Interviewer: The target is a thioesterase from Pseudomonadota.

Its sequence: MPAFETTRKILFEHCDPAGIVFYPRYFEMLNNVVEEWFEDFLGVSFAQLHGERHSGIPTVSLQADFKKPSRLGDVVTFRYGIEKLGGSSLTARFEIHGPDGLRLSGQQVLVHVDINVMKPTPFPDDLRAGLERTRIDVSN

The starting minibinder: GRFDLRDLARAYRRERRLERIIARNFDFLRRFYFREYEVEIYRNKRDRRLRLVVAEDRRGGVFFLLARIDRRGNLRPERARFFNRRFRFLRR

A model of the two together, with the target as the first chain:
């Protein structure tokens, strides 16, 4: 199954003084990618999620393995797919690719919450149906 | 090696335990602010090329990076973990 994909250009604001991506900036970009995934693929913008559904989807943990640095001016591709889909949570795999290969990869745990009380709530049926279409094959 | 970021991930719920794990394995080198993060850099006591870089934002997010210094003095990232103190109870 194809994963959700989108691109980012590495900007000055993402980099340390040597022009290499300062590592927390990758994860800020990943947060923006999750918003794009929800809006462009799932059909639910974060404004609708928070404002109309009173829900959120915070990242509760993340891990990453680094292969190569990214530099100012690089264009990188984020690949994103769901490895496990629970009642109120999901584990996603992400990969960040440059033109010459993989820059880093990892896993992200997102939890669907009621933002008024910050407690996990089940994914509603329409959202779950969309999430199922983002599932990836993790065999072997 | 001996030290693994999983030890920090397991301890993130208990700040005093996290501090003890870091102090047992690493010497503090420096602290500074960069791009809205408070950054601390530590050097491993047994492997002087190994660094722990801890970046903390104002919203409770904590980013741990294990990285190595190469012969030229460049920091080479290897593994990272993130967790947020405000959301630590959501992972049940």
């Amino acid at each position: 199954m194809p994963a959700f994909e989108t691109t980012r250009k590495i900007l000055f604001e993402h980099c340390d003084p040597a022009g290499i991506v300062f590592y927390p900036r990758y994860f800020e970009m990943l947060n923006n990618v999750v918003e794009e995934w929800f809006e462009d693929f799932l059909g639910v913008s974060f404004a609708q999620l928070h404002g109309e559904r009173h829900s959120g989807i915070p990242t509760v943990s993340l891990q990453a393995d680094f292969k190569k640095p990214s530099r100012l001016g690089d264009v990188v591709t984020f690949r994103y797919g769901i490895e496990k889909l629970g009642g109120s949570s999901l584990t996603a795999r992400f990969e960040i690719h440059g033109p010459d290969g993989l820059r880093l990869s990892g896993q992200q745990v997102l939890v669907h919450v009621d933002i008024n009380v910050m407690k996990p709530t089940p994914f509603p049926d329409d959202l779950r149906a969309g999430l199922e279409r983002t599932r990836i094959d993790v065999s072997n | 090696g001996r030290f693994d970021l999983r030890d920090l991930a397991r301890a993130y719920r208990r700040e005093r335990r996290l501090e003890r794990i870091i102090a047992r394995n690493f010497d503090f080198l420096r602290r500074f602010y960069f791009r809205e993060y408070e950054v601390e850099i530590y050097r491993n006591k047994r492997d002087r090329r190994l660094r722990l870089v801890v970046a903390e934002d104002r919203r409770g997010g904590v980013f741990f990076l294990l990285a190595r210094i190469d012969r030229r003095g460049n920091l080479r990232p290897e593994r990272a973990r993130f967790f947020n103190r405000r959301f630590r109870f959501l992972r049940r």

What is the site like?

Designer: The target offers a strand, Val60 to Phe66, that pairs with a binder strand, beside an aromatic patch of target Phe22, Tyr23 and Phe27. All structures and effects on binding here are computed, not measured.

Interviewer: Each trial alters the baseline, the best binder so far. Do Ala55Asn and Phe82Leu make it less sticky?

Designer: Yes, far less, by prediction. Binder Ala55 lies against target Tyr23, and binder Phe82 against target Thr59, Ser61 and Leu62. The variant cannot be placed reliably, and neither substitution can be singled out.

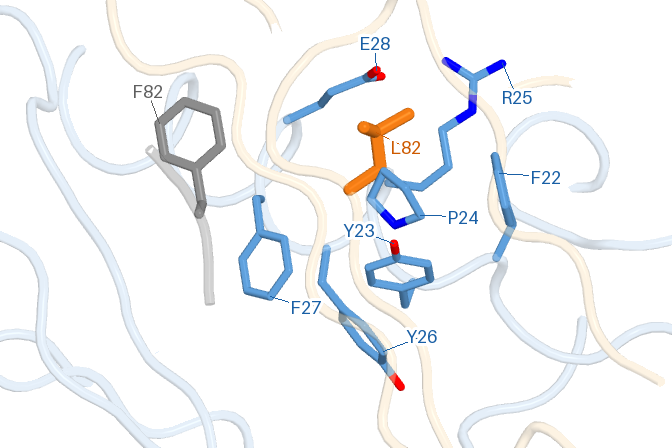
Phe82Leu on the baseline pose, with the old side chain gray, the new orange, and target Phe22 through Glu28 blue. Here and below, any dashes link polar atoms that lie close in one sampled model; a bond that most other predictions lack is treated as absent in the text.

Interviewer: True or false: with Leu65Phe and Arg79Asn, it no longer binds as well.

Designer: True, predicted binding falls. The ring at binder position 65 keeps target Tyr23 but trades target Phe66 for Pro24. Neutral asparagine gives up the salt bridge to target Asp65, a plausible cost.

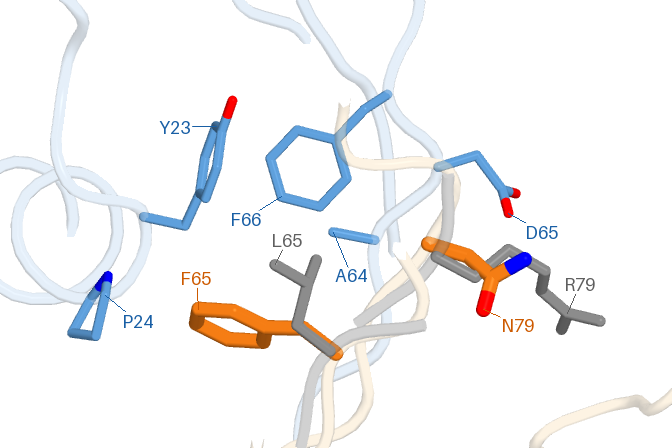
Leu65Phe and Arg79Asn with target Tyr23, Pro24, Asp65 and Phe66.

Interviewer: True or false: Tyr37Phe with Leu65Tyr strengthens binding.

Designer: False, it is predicted to be much weaker. Without its hydroxyl, binder residue 37 loses the hydrogen bond to target Glu28, while binder Tyr65 leaves target Phe66 for Phe22. Both may matter.

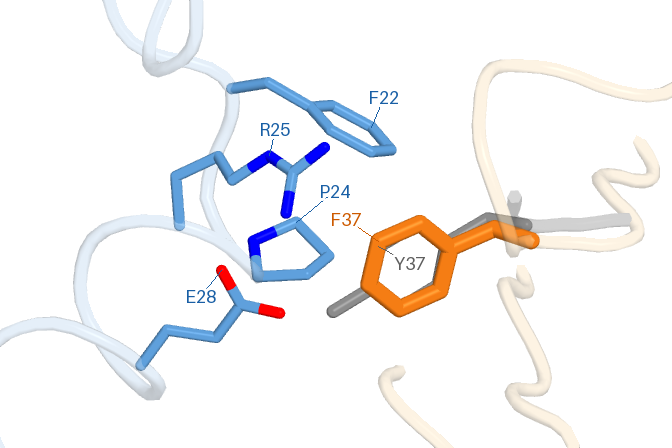
Tyr37Phe with target Phe22, Pro24 and Glu28.

Interviewer: Is the binder less sticky with Phe34His and Phe63Tyr?

Designer: Yes, in the prediction. Binder Tyr63 keeps the old contacts, but the smaller, more polar His34 loses target Asp16 and Pro17, which may explain the decline.

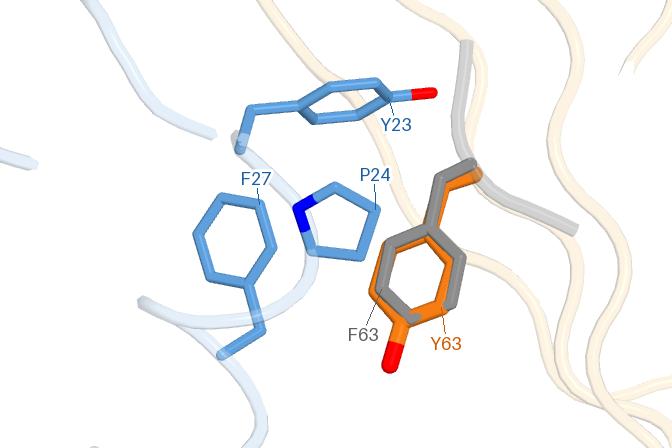
Phe63Tyr with target Tyr23, Pro24 and Phe27.

Interviewer: Do Ala55Ile and Leu65Arg leave it short of the baseline?

Designer: Yes, far short in predicted binding, with no dependable pose. Both original residues touch target Tyr23, where extra bulk or a charge may fit poorly.

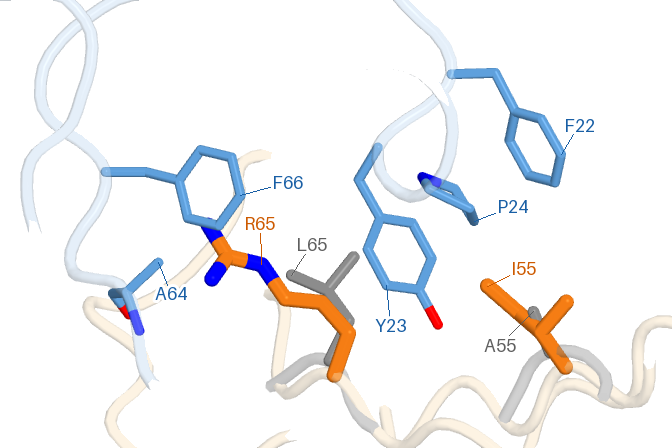
Leu65Arg and Ala55Ile on the baseline pose, near target Tyr23 and Phe66.

Interviewer: Do Tyr37Trp and Phe64Trp strengthen binding?

Designer: No, modelled binding weakens. Binder Trp37 reaches target Arg25 but lacks the hydrogen bond to target Glu28, as phenylalanine did, suggesting that bond is useful. Binder position 64 only grazes target Tyr23 either way.

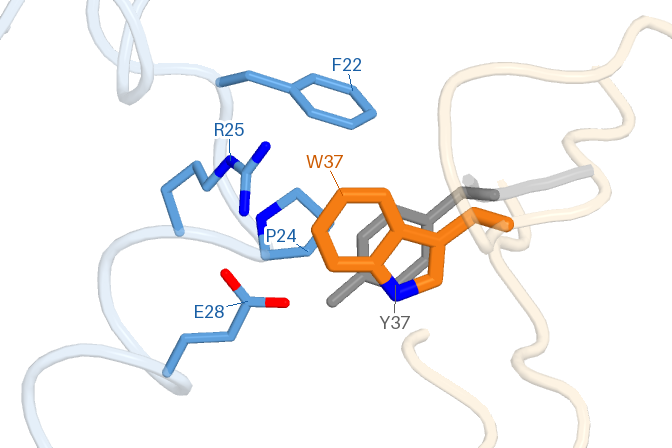
Tyr37Trp with target Phe22, Pro24, Arg25 and Glu28.

Interviewer: Do Val53Phe and Ala80Leu loosen its hold?

Designer: Yes, the predicted hold is weaker. Binder residue 53 loses its backbone hydrogen bond to target Tyr23. Binder Leu80 stays paired with the target strand but exchanges target Phe27 and Phe66 for Tyr23. The larger side chains may not fit.

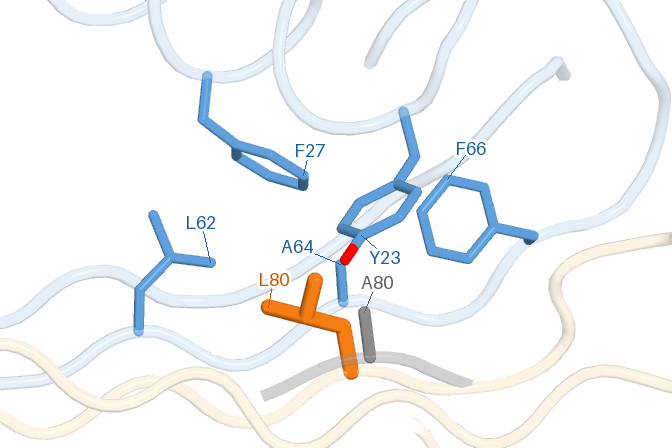
Ala80Leu with target Tyr23, Phe27, Ala64 and Phe66.

Interviewer: True or false: with Ala80Ser and Phe87Ala, it binds less well.

Designer: True, much less well, as modelled. Binder Ser80 preserves alanine's contacts, whereas removing the ring of binder Phe87 loses target Pro58 and Met118. That lost hydrophobic packing is a likely contributor.

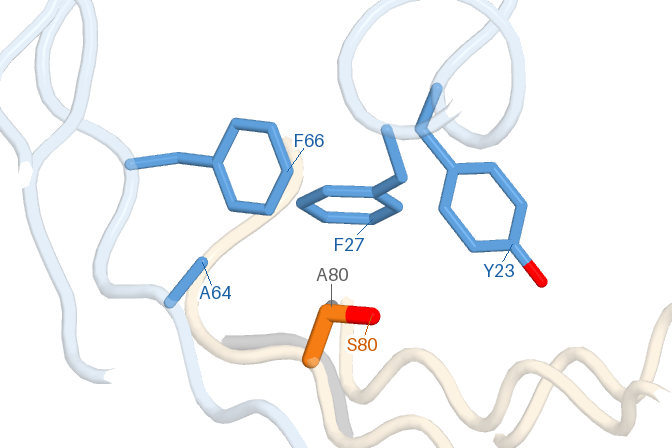
Ala80Ser with target Phe27, Ala64 and Phe66.

Interviewer: True or false: Phe63Ser with Arg91Leu strengthens binding.

Designer: True, predicted binding improves, and both enter the baseline. Binder Ser63 gives up target Pro24 and Phe27 but hydrogen-bonds to target Tyr23, while binder Phe82 now reaches target Phe27. Binder Leu91 keeps the contact with target Val60, a nonpolar partner that may suit leucine better. Either substitution could be responsible.

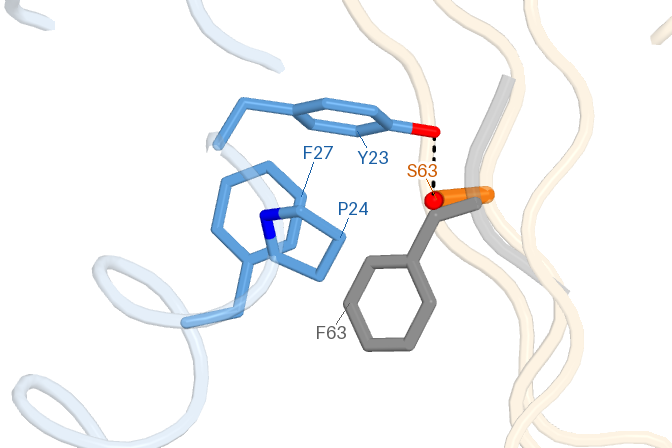
Phe63Ser with target Tyr23, Pro24 and Phe27.

Interviewer: Does it become less sticky with Phe82Tyr and Arg88Val?

Designer: No, it is predicted to be about equally sticky, so the baseline stays. Binder Tyr82 retains the ring's packing and the backbone bond to target Leu62, adding target Ser61. Binder Val88 merely brushes target Val60.

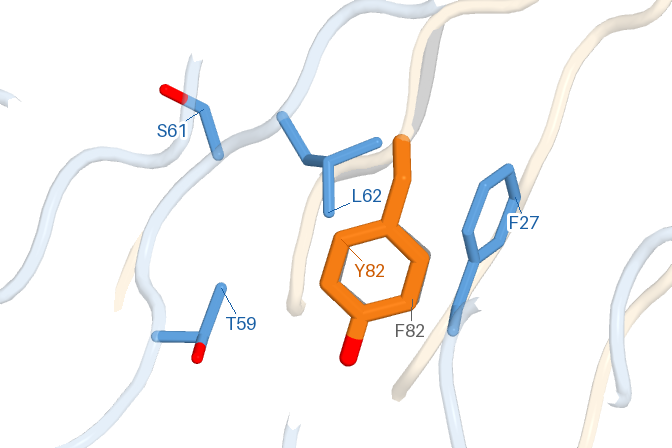
Phe82Tyr with target Phe27, Thr59, Ser61 and Leu62.

Interviewer: With Leu18Ile and Phe82Tyr, does it fall behind the baseline?

Designer: Yes, far behind in computed binding. Binder Tyr82 now holds only target Leu62. Binder position 18, in a helix, makes no lasting target contact, so the branched isoleucine might act through the fold.

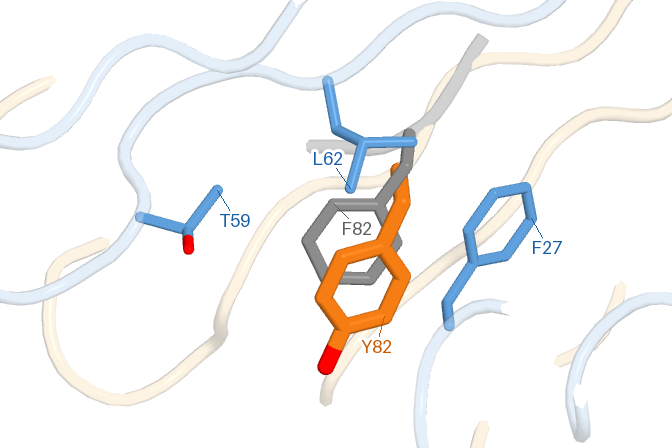
Phe82Tyr with target Phe27, Thr59 and Leu62.

Interviewer: Does Arg48Pro with Phe82Tyr improve binding?

Designer: No, predicted binding drops sharply, and the pose is uncertain. Binder Arg48 has no stable target contact. Since tyrosine was tolerated once, proline may be distorting its loop, but the contacts cannot tell us.

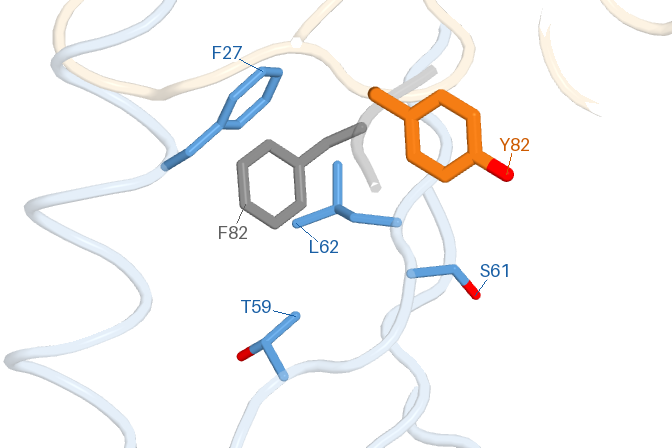
Phe82Tyr on the baseline pose, near target Phe27, Thr59 and Leu62.

Interviewer: Do Glu78Tyr and Phe82Lys make it less sticky?

Designer: Yes, far less, by prediction, with no trustworthy pose. Binder Glu78 pairs with target Phe66 through its backbone, which tyrosine could also do. Lysine at binder position 82, however, puts a charge where a ring meets target Phe27 and Leu62, probably a poor exchange.

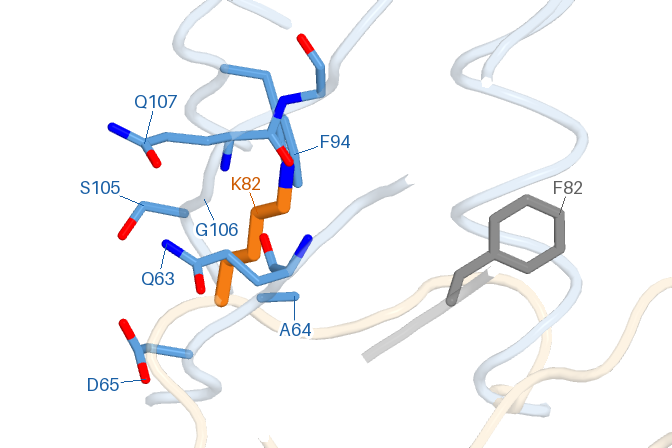
Phe82Lys on the baseline pose, near target Gln63, Ala64 and Asp65.

Interviewer: True or false: with Ala80Lys and Phe87Leu, it no longer binds as well.

Designer: True, computed binding is far weaker, and no clear pose emerges. Binder Ala80 sits against target Phe66, perhaps leaving no room for lysine, and leucine may not replace the ring against target Pro58 and Met118.

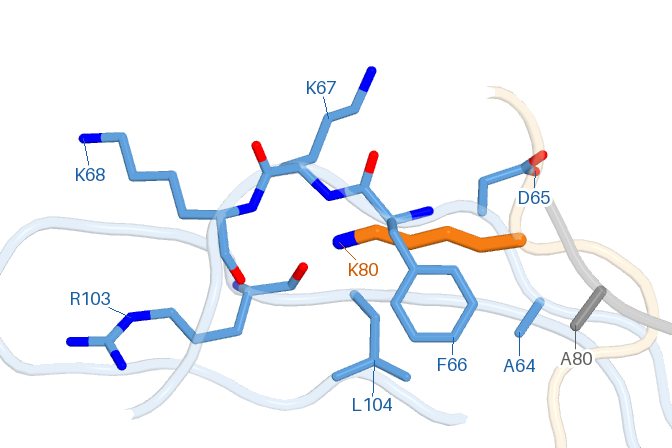
Ala80Lys on the baseline pose, near target Ala64, Asp65 and Phe66.

Interviewer: Do Leu65Gly and Ile69Val tighten binding?

Designer: No, it is expected to be much weaker, with no settled pose. Glycine removes the side chain spanning target Tyr23 and Phe66 and may destabilize the binder strand. Binder Ile69 has no regular target partner.

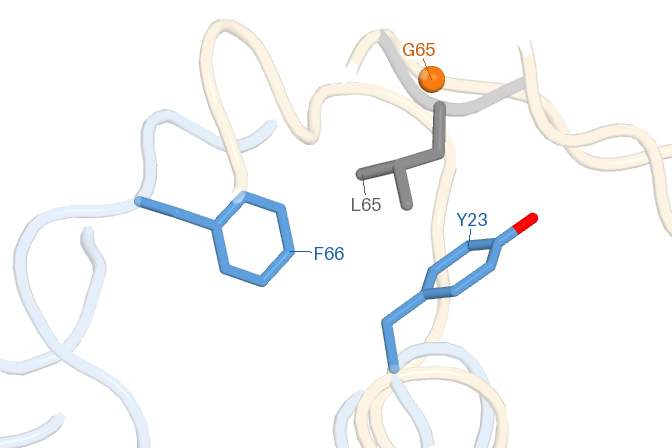
Leu65Gly on the baseline pose, near target Tyr23 and Phe66.

Interviewer: Is it less sticky with Arg35Ser and Asn84Thr?

Designer: Yes, as modelled. Binder Ser35 hydrogen-bonds to target Arg25 but loses arginine's bonds to the backbone of target Phe12 and Cys15. Binder Thr84 gains a backbone bond to target Val60, apparently too little to compensate.

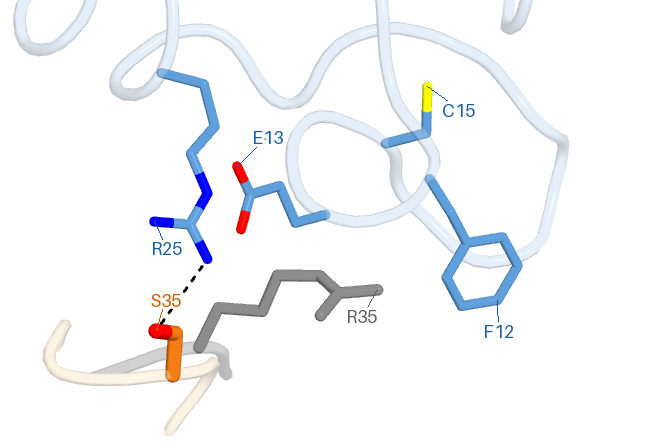
Arg35Ser with target Phe12, Glu13, Cys15 and Arg25.

Interviewer: True or false: with Arg76Glu and Leu90Arg, it binds less well.

Designer: False, predicted binding is about the same, and the baseline stays. Binder Arg76 had only skimmed target Pro69. Binder residue 90 loses target Val60, Val111 and Pro120, but binder Phe89 picks up the first two, possibly compensating.

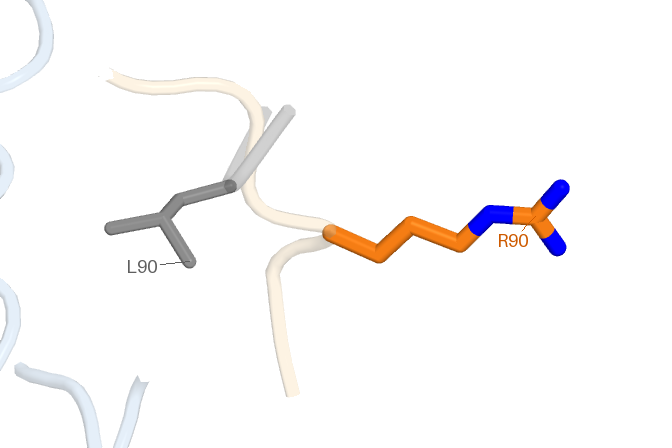
Leu90Arg, with the old binder laid onto the new pose and no target residue near enough to draw.

Interviewer: Do Arg35Glu and Val53Glu strengthen binding?

Designer: No, predicted binding is far weaker, without a reliable pose. Glutamate cannot donate arginine's hydrogen bonds and might be repelled by target Glu13. At binder position 53, it brings charge to a nonpolar contact with target Tyr23.

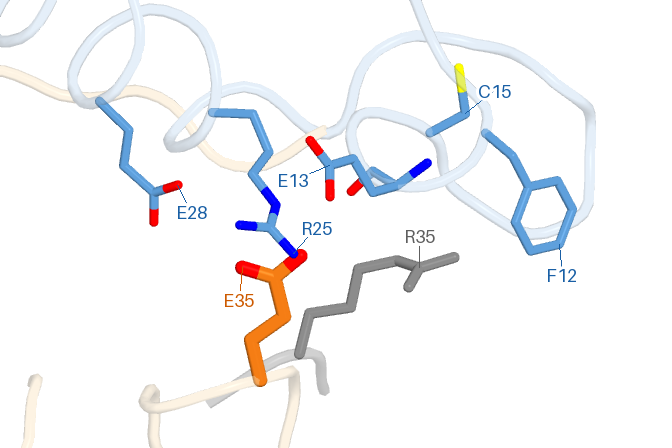
Arg35Glu on the baseline pose, near target Phe12, Glu13, Cys15 and Arg25.

Interviewer: Do Glu78Ile and Arg81Tyr make it less sticky?

Designer: No, it is predicted to be stickier, and both are kept. Binder Ile78 retains the backbone bond to target Phe66, and binder Tyr81 rests against target Gln63 without arginine's hydrogen bond. Binder Ala80, Phe82 and Phe87 add contacts with target Tyr23, Ser61 and Val60, respectively. Both new residues favor strands and may steady the pairing, though their effects cannot be separated.

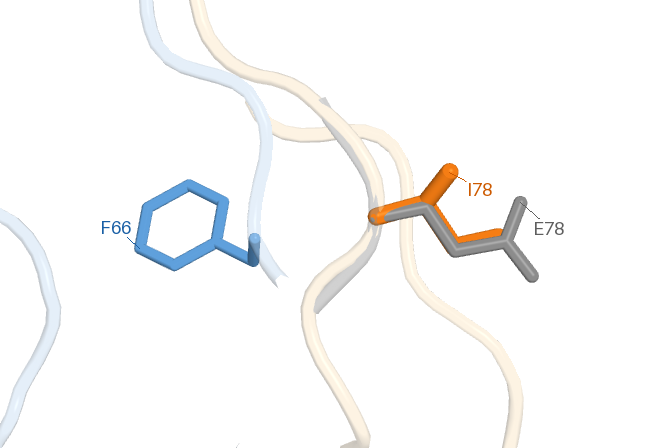
Glu78Ile with target Phe66.

Interviewer: Which design is best overall?

Designer: The one carrying Phe63Ser, Glu78Ile, Arg81Tyr and Arg91Leu. It is predicted to bind far better than the start, with a confidently modelled interface.

Its sequence: GRFDLRDLARAYRRERRLERIIARNFDFLRRFYFREYEVEIYRNKRDRRLRLVVAEDRRGGVSFLLARIDRRGNLRPIRAYFFNRRFRFLLR

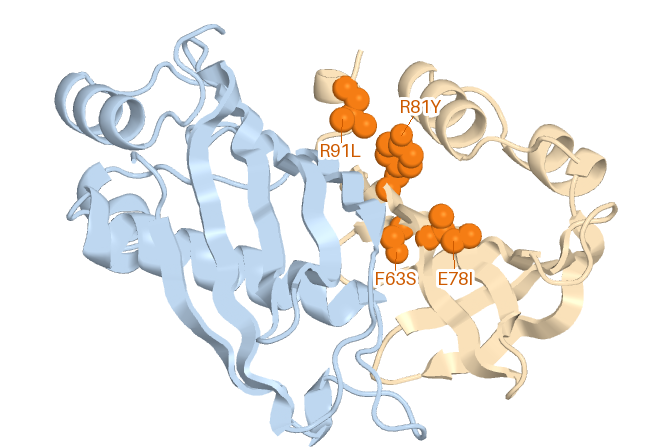
The final complex, target pale blue and binder pale orange, with side chains changed from the start as orange spheres.

Interviewer: What does this target want from a binder?

Designer: The predictions favor a strand whose positions 78, 80, 82 and 84 pair with the backbone of target Phe66, Ala64, Leu62 and Val60. In the binder, they favor strand-forming residues at 78 and 81, a small one at 80, a ring at 82, and Arg79 opposite target Asp65.

Around target Tyr23, they favor binder Val53 and Leu65 for aliphatic packing, with a small polar Ser63. Binder Phe34 and Tyr37 cover target Phe22, the tyrosine also bonding to target Glu28, while binder Arg35 reaches the target backbone. Binder Phe87 and Leu91 supply hydrophobic cover near target Val60, where binder Leu90 appears replaceable.

They disfavor new charges at binder positions 53, 65, 80 and 82, extra bulk at 53, 55 and 80, and smaller residues at 35 and 87. Because the substitutions come in pairs, each of these preferences remains an inference.